The target was the endoribonuclease VapD from Pseudomonadota.

Target sequence: MFAIAFDLVVADTTKNHPKGVAQAYADIRNTLTRFGFEWRQGSLYTTDKDDLANLFAAIMALKALPWFPASVRDIRAFKIEHWSDFTTLVKN

Starting nanobody, numbered sequentially rather than by an antibody scheme: QLQLVESGGGLVQAGGSMRLSCAASGSIIGYLMGWHRQAPGKQRELVAAIYDTGTFYDDSVKGRFTISRDNTKNTVYLQMNSLKVEDTAVYYCARIDVEEPEKKYWGQGTQVTVSS

Co-folded model of the target and the binder:
Amino acid sequence: MFAIAFDLVVADTTKNHPKGVAQAYADIRNTLTRFGFEWRQGSLYTTDKDDLANLFAAIMALKALPWFPASVRDIRAFKIEHWSDFTTLVKN
Amino acid sequence: QLQLVESGGGLVQAGGSMRLSCAASGSIIGYLMGWHRQAPGKQRELVAAIYDTGTFYDDSVKGRFTISRDNTKNTVYLQMNSLKVEDTAVYYCARIDVEEPEKKYWGQGTQVTVSS
């Protein structure tokens, strides 16, 4: 399972994206979904595809968004074996 | 039908260098071109890729291997320096349409053997 995590600089994103920060996050979601990535929380996406070429293509698709290179603070990817959702446990 | 033909493999001593070539029968422009390798008893793994202006390298080869392409010759290269015994594998060239990733084209592979 691969994960992508990124940080947008809000000021730069507001400046560089013609329709603002909310649309910037929507554009990222639409882009990453084409490569089988699912939104988990915040700026975290995961995929069950064990395919580094697919991961690289997804990163390049984000780079191709004209506003993204100037607005992203960082973007990292990592391989994870397992993850769990403890939200219900913690809130109850 | 797209054909990919790898060449340049063979036997090399550890610490040596080798250059692989992948000649495509059609255009490579706009495609993700990748070098994969498969060692005996292991799964095929991506080693290096080139797509548009970007390149990717597996951590095990970063700084030692360089992928490049010549779009006018429809050819992709893998320069392998400081070769190690663990680089011994069959090396495969692939062309991937990122919009249709299930439609991958593979070459037949070229053997690279690194001796100590």
């Amino acid at each position: 399972m691969f994960a992508i995590a990124f940080d947008l600089v809000v000021a730069d994103t507001t400046k560089n994206h013609p329709k603002g920060v909310a649309q910037a996050y929507a554009d990222i979601r639409n882009t990453l979904t084409r490569f089988g990535f699912e939104w988990r929380q915040g700026s975290l996406y995961t995929t069950d595809k064990d395919d580094l070429a697919n991961l690289f293509a997804a990163i390049m698709a984000l780079k191709a968004l004209p506003w993204f290179p100037a607005s992203v603070r960082d973007i990292r990817a990592f391989k994870i074996e397992h993850w769990s959702d403890f939200t219900t446990l913690v809130k109850n | 039908q797209l054909q990919l033909v790898e060449s340049g493999g063979g036997l090399v001593q550890a610490g040596g260098s080798m250059r692989l070539s992948c000649a495509a029968s059609g255009s490579i422009i706009g495609y993700l071109m990748g070098w994969h390798r498969q060692a005996p008893g292991k799964q095929r793994e991506l080693v290096a890729a080139i797509y548009d202006t970007g390149t990717f390298y597996d951590d095990s080869v970063k700084g030692r291997f360089t992928i490049s392409r010549d779009n006018t010759k429809n050819t992709v290269y893998l320069q392998m320096n400081s070769l190690k015994v663990e680089d011994t594998a069959v090396y495969y060239c692939a062309r991937i349409d990122v919009e249709e990733p299930e439609k991958k084209y593979w070459g037949q592979g070229t053997q690279v053997t690194v001796s100590s």

All structures and binding effects here were computed, and would need confirming by experiment.

The first step changed G to M at binder position 54, in CDR2, and was predicted to hurt binding. The glycine had only grazed target F56 and M60, and the variant could not be placed reliably on VapD. A long, nonpolar side chain may have fitted poorly there. The starting design remained the reference, the best design so far.

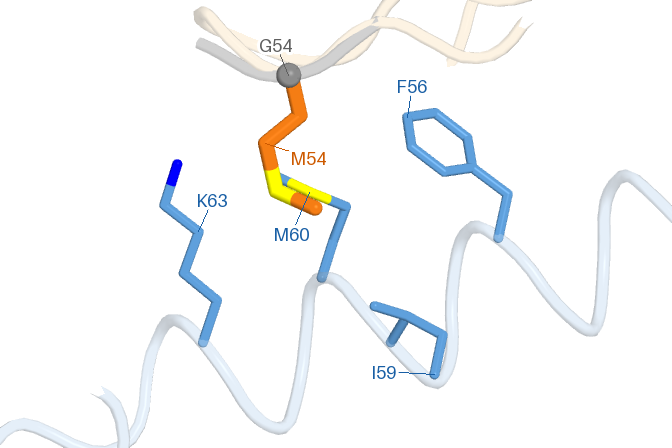
G to M at position 54, laid onto the reference pose, with the old residue gray, the new one orange and target F56, I59, M60 and K63 blue. Throughout, dashed lines are the polar contacts of just the one model drawn; the text follows the consensus of the predictions, so the two can differ.

Following V to L at position 98, in CDR3, the binder was expected to bind more tightly. Valine had rested against target F35 and A57. Leucine gave up F35, kept A57, reached M60 and A61, and made a backbone hydrogen bond to target R34. Elsewhere, binder P101 met R34, while binder Y51 lost contact with target F56. The extra carbon probably helped cover this hydrophobic helical surface. This variant became the reference.

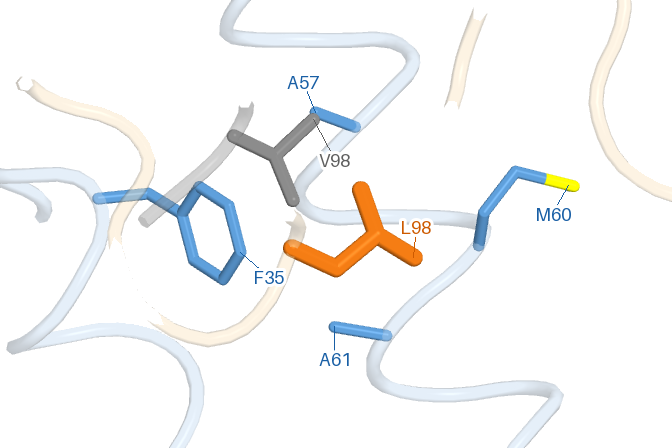
V to L at position 98, with target F35, A57, M60 and A61.

After F to N at position 56, in CDR2, the binder showed a loss in predicted affinity. Its phenylalanine had packed against target L52 and F56, whereas asparagine touched only the latter. A small polar amide was presumably a poor partner for two oily side chains, and the mutation was dropped.

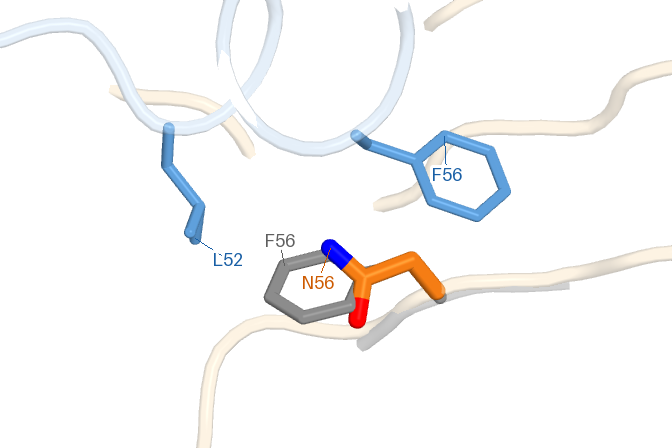
F to N at binder position 56, with target L52 and F56.

The next step combined Y to L at position 51, F to I at position 56 and K to Q at position 104, and appeared in the modelling to weaken binding. The original residues had supplied, respectively, packing on target M60, packing on target L52 and F56, and a salt bridge to target D51. No dependable pose emerged. Losing the charge pair was a plausible cause, but could not be separated from the other mutations. The reference stood.

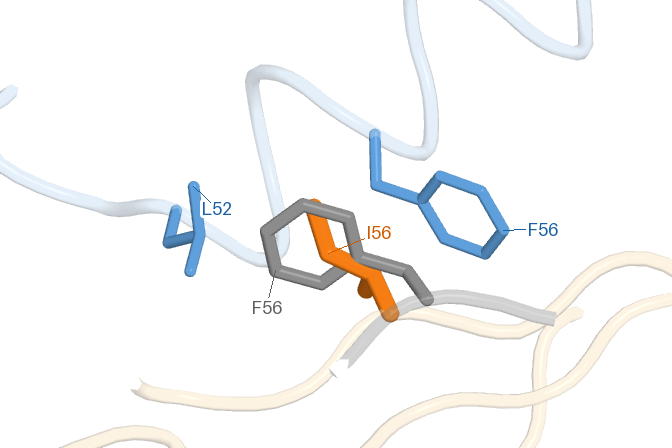
F to I at binder position 56, with target L52 and F56.

With Y to F at position 51, in CDR2, the binder was predicted to bind about as tightly as the reference. Both rings lay against target M60, suggesting that the tyrosine hydroxyl added little. Y51 was retained.

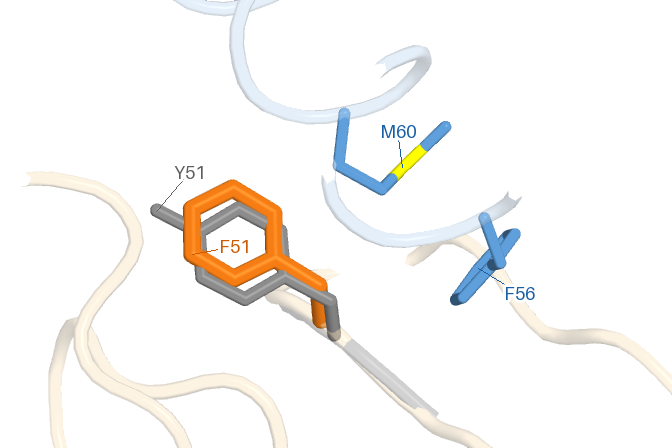
Y to F at position 51, with target F56 and M60.

After L to F at position 32, L to Y at position 98 and E to Q at position 102, computed affinity fell sharply. In the reference, L32 of CDR1 had packed against target F56 and A57, L98 had covered target A57, M60 and A61, and E102 had formed a salt bridge with target K49. The variant had no trustworthy pose, so crowding by the new rings and loss of the charge remained only possibilities. None of the mutations was kept.

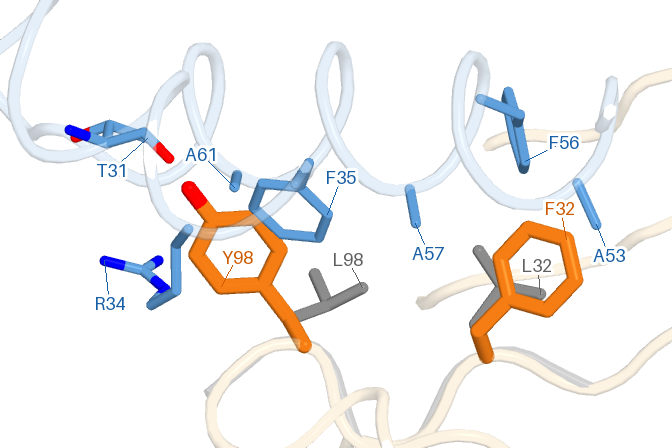
L to Y at position 98 and L to F at position 32, laid onto the reference pose near target R34, F35, A53, F56, A57 and A61.

Changing Y to I at position 51 seemed not to matter for predicted binding. Isoleucine kept the contact with target M60 and added one with target F56, a reminder that an extra contact need not bring extra affinity. The position apparently accepted either a ring or a branched hydrophobic chain, and the reference was unchanged.

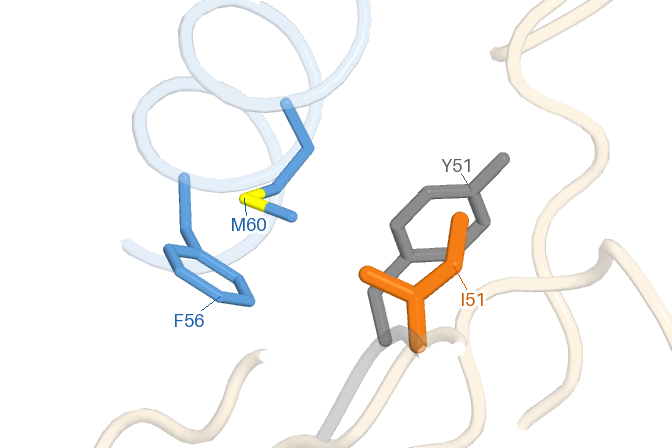
Y to I at position 51, with target F56 and M60.

Following G to N at position 54, the binder was modelled as holding VapD more tightly. Where glycine had merely brushed target F56, asparagine packed against target M60 and K63 and hydrogen-bonded to K63. Since methionine had fared worse here, the benefit probably came from a compact polar group suited to the lysine, rather than from bulk alone. The new reference carried N54 and L98.

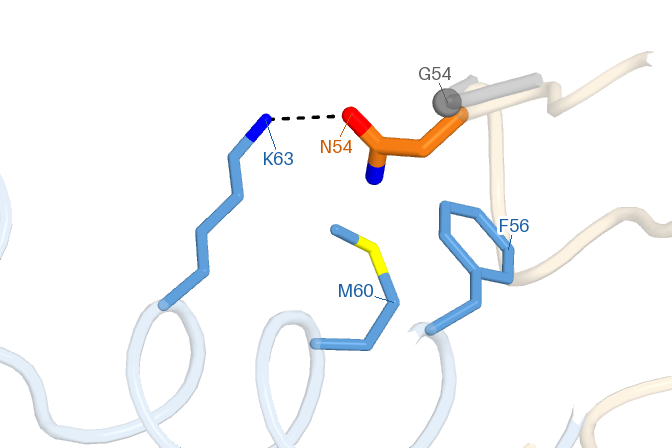
G to N at position 54, with target F56, M60 and K63.

After F to L at position 56, predicted affinity was roughly level with the reference. Leucine touched target L52 and F56, just as phenylalanine had. Set beside the earlier asparagine at this position, this suggested that hydrophobic contact with both residues mattered more than an aromatic ring. The reference kept its phenylalanine.

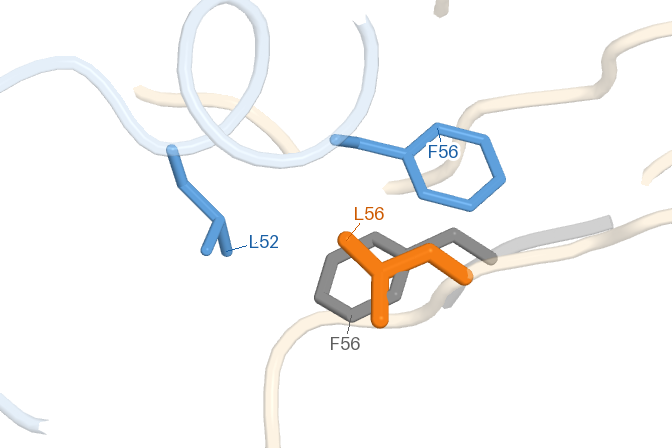
F to L at binder position 56, with target L52 and F56.

On its own, L to Y at position 98 was predicted to hurt binding badly. Leucine had fitted against target A57, M60 and A61, with a backbone hydrogen bond to R34, but the tyrosine variant found no convincing placement. A site that took valine and preferred leucine may have lacked room for a large, polar-tipped ring. This mutation could also have accounted for much of the loss in the earlier triple that contained it. L98 stayed.

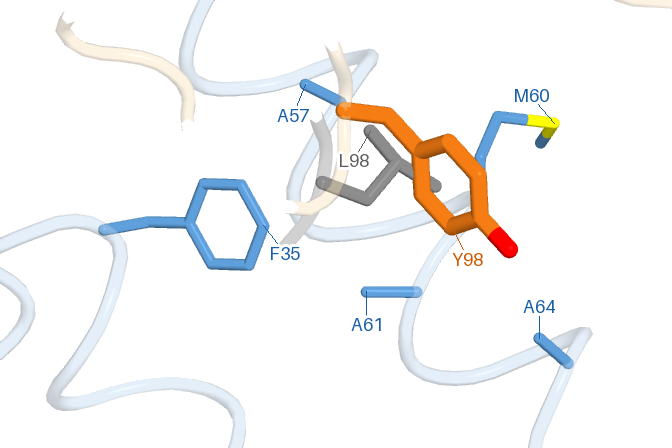
L to Y at position 98, with target F35, A57, M60, A61 and A64.

Following F to V at position 56, P to V at position 101 and K to N at position 104, the binder was expected to bind far less tightly. Binder F56 had lain against target L52 and F56, P101 against target R34 and F35, and K104 had paired with target D51. The new arrangement was too uncertain to read. Shorter reach, a looser CDR3 and the missing charge could each have contributed, and the variant was set aside.

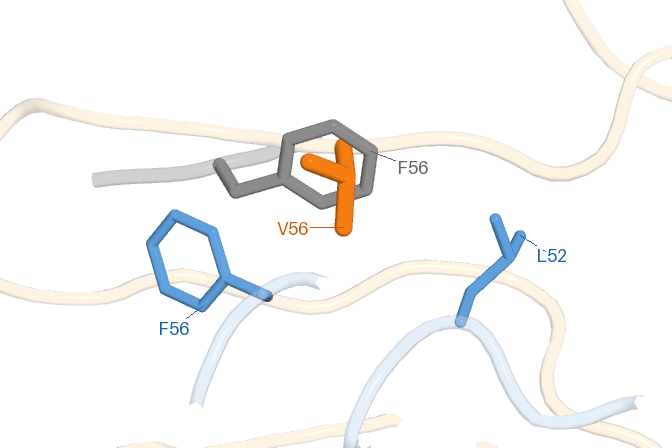
F to V at binder position 56, with target L52 and F56.

After A to I at position 49, E to T at position 99 and E to Y at position 102, the binder showed a large loss in computed affinity. I49 kept alanine's contact with target F56 and added A53. Y102, replacing a glutamate that by now only skimmed target K49, packed on target R34 and hydrogen-bonded to the backbone of T33 and R34. T99, however, scarcely reached R34, with which E99 had formed a salt bridge. That loss may have outweighed the new contacts, though no mutation was tested alone. The reference held.

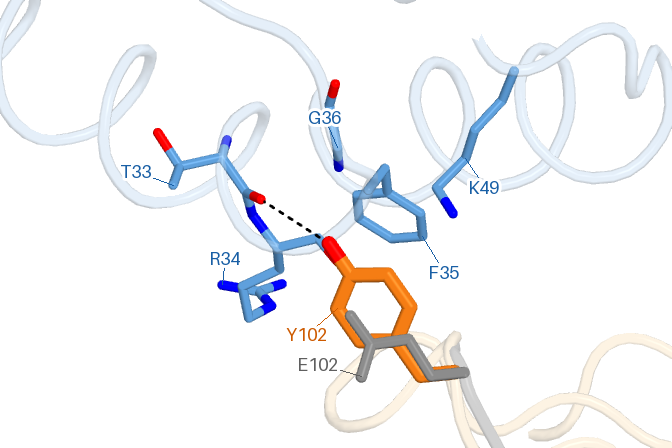
E to Y at position 102, with target T33, R34, F35, G36 and K49.

Together, N to S at position 54, I to L at position 96 and K to D at position 104 were predicted to damage binding severely. Binder N54 had hydrogen-bonded to target K63, I96 had lightly touched target A53, and K104 had paired with target D51. No reliable complex was obtained. Serine may have been too short to reach K63, and aspartate would likely have repelled D51. All three mutations were discarded.

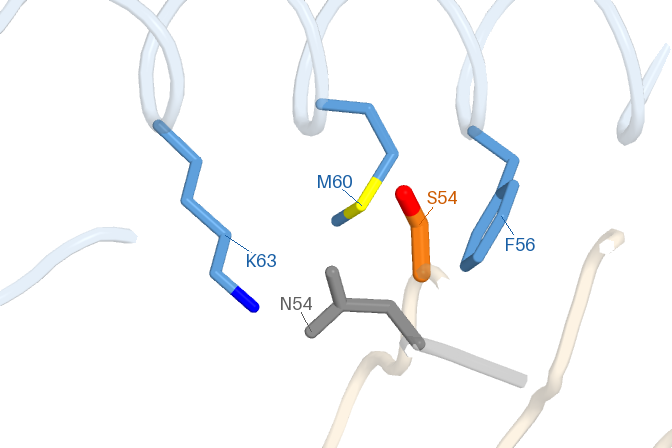
N to S at binder position 54, with target F56, M60 and K63.

Following L to H at position 32, the binder was modelled as binding less tightly. Histidine preserved leucine's packing against target F56 and A57 and added a hydrogen bond to the backbone of target A53. Burying a polar ring means stripping away its water, a cost the new bond perhaps failed to repay. The reference was left as it was.

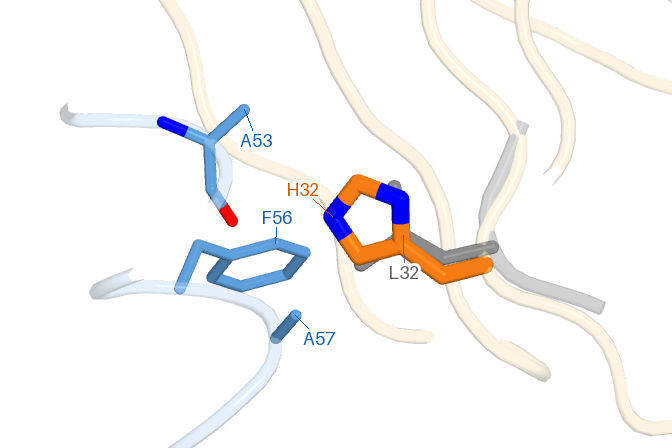
L to H at position 32, with target A53, F56 and A57.

After L to I at position 32, F to M at position 56 and D to S at position 58, the binder showed a gain in predicted affinity. I32 still met target F56 and A57, M56 still met target L52 and F56, and S58, like the aspartate, hardly touched L52. The contacts shifted elsewhere: binder Y51 and N54 gained target F56, and P101 gained target N54, while L98 lost its hydrogen bond to R34 and its packing on A57 and M60. The interface may have settled into a better overall fit, but no single mutation could be credited. All three entered the reference.

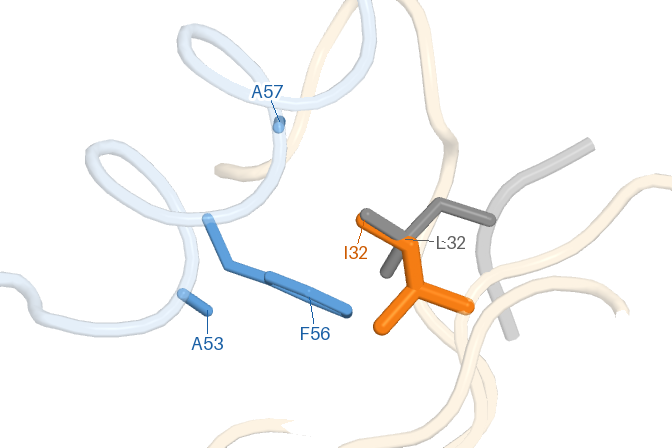
L to I at position 32, with target A53, F56 and A57.

A step combining A to I at position 49, E to Y at position 99 and K to Y at position 104 was computed to hurt binding greatly. I49 again added target A53 to its contact with F56. Y99 packed against target R34 and Y104 hydrogen-bonded to target D51, each in place of a salt bridge. Binder L98 regained target A57, M60 and A61, while binder N54 lost target F56, and P101 lost target N54 and A57. Neutral contacts were probably poor substitutes for charge pairs, although I49, present in both steps that removed E99, could have shared the blame. The variant was not adopted.

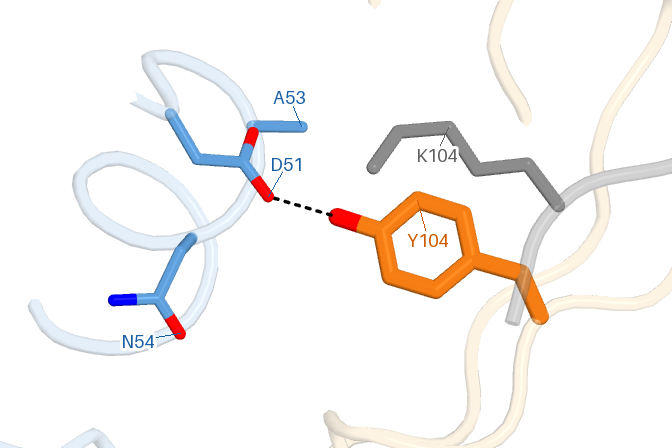
K to Y at position 104, with target D51, A53 and N54.

The best design overall differed from the start by I32, N54, M56, S58 and L98. It was predicted to bind far better than the starting nanobody, and its interface was modelled with confidence.

Final sequence: QLQLVESGGGLVQAGGSMRLSCAASGSIIGYIMGWHRQAPGKQRELVAAIYDTNTMYSDSVKGRFTISRDNTKNTVYLQMNSLKVEDTAVYYCARIDLEEPEKKYWGQGTQVTVSS

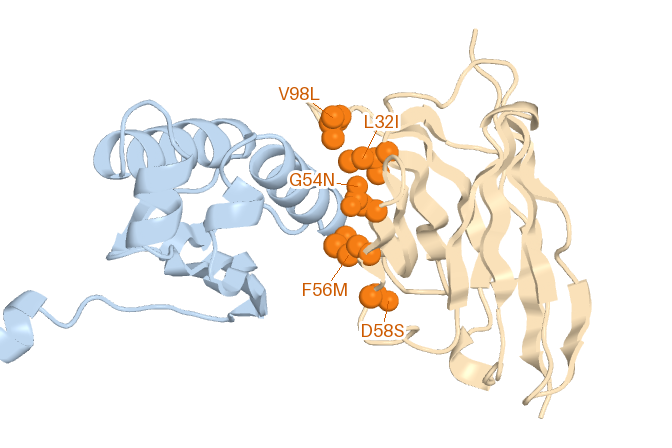
The whole final complex, with VapD pale blue, the binder pale orange and the side chains that differ from the start as orange spheres.

Taken together, the predictions favored a hydrophobic cover for the target's helical patch of L52, A53, F56, A57 and M60. On the binder, this meant leucine or isoleucine at position 32, tyrosine, phenylalanine or isoleucine at 51, and phenylalanine, leucine or methionine at 56, supported by L46, A49, I96 and P101. Leucine was the preferred residue at 98, although its contacts receded in the final model. Around that core, the predictions favored matched polar partners: binder N54 for target K63, E99 for target R34 and K104 for target D51. They disfavored polar replacements at 32 and 56, methionine at 54 and tyrosine at 98. Every variant that removed or reversed the charge at 99 or 104 also had weaker predicted binding, though always in company with other mutations.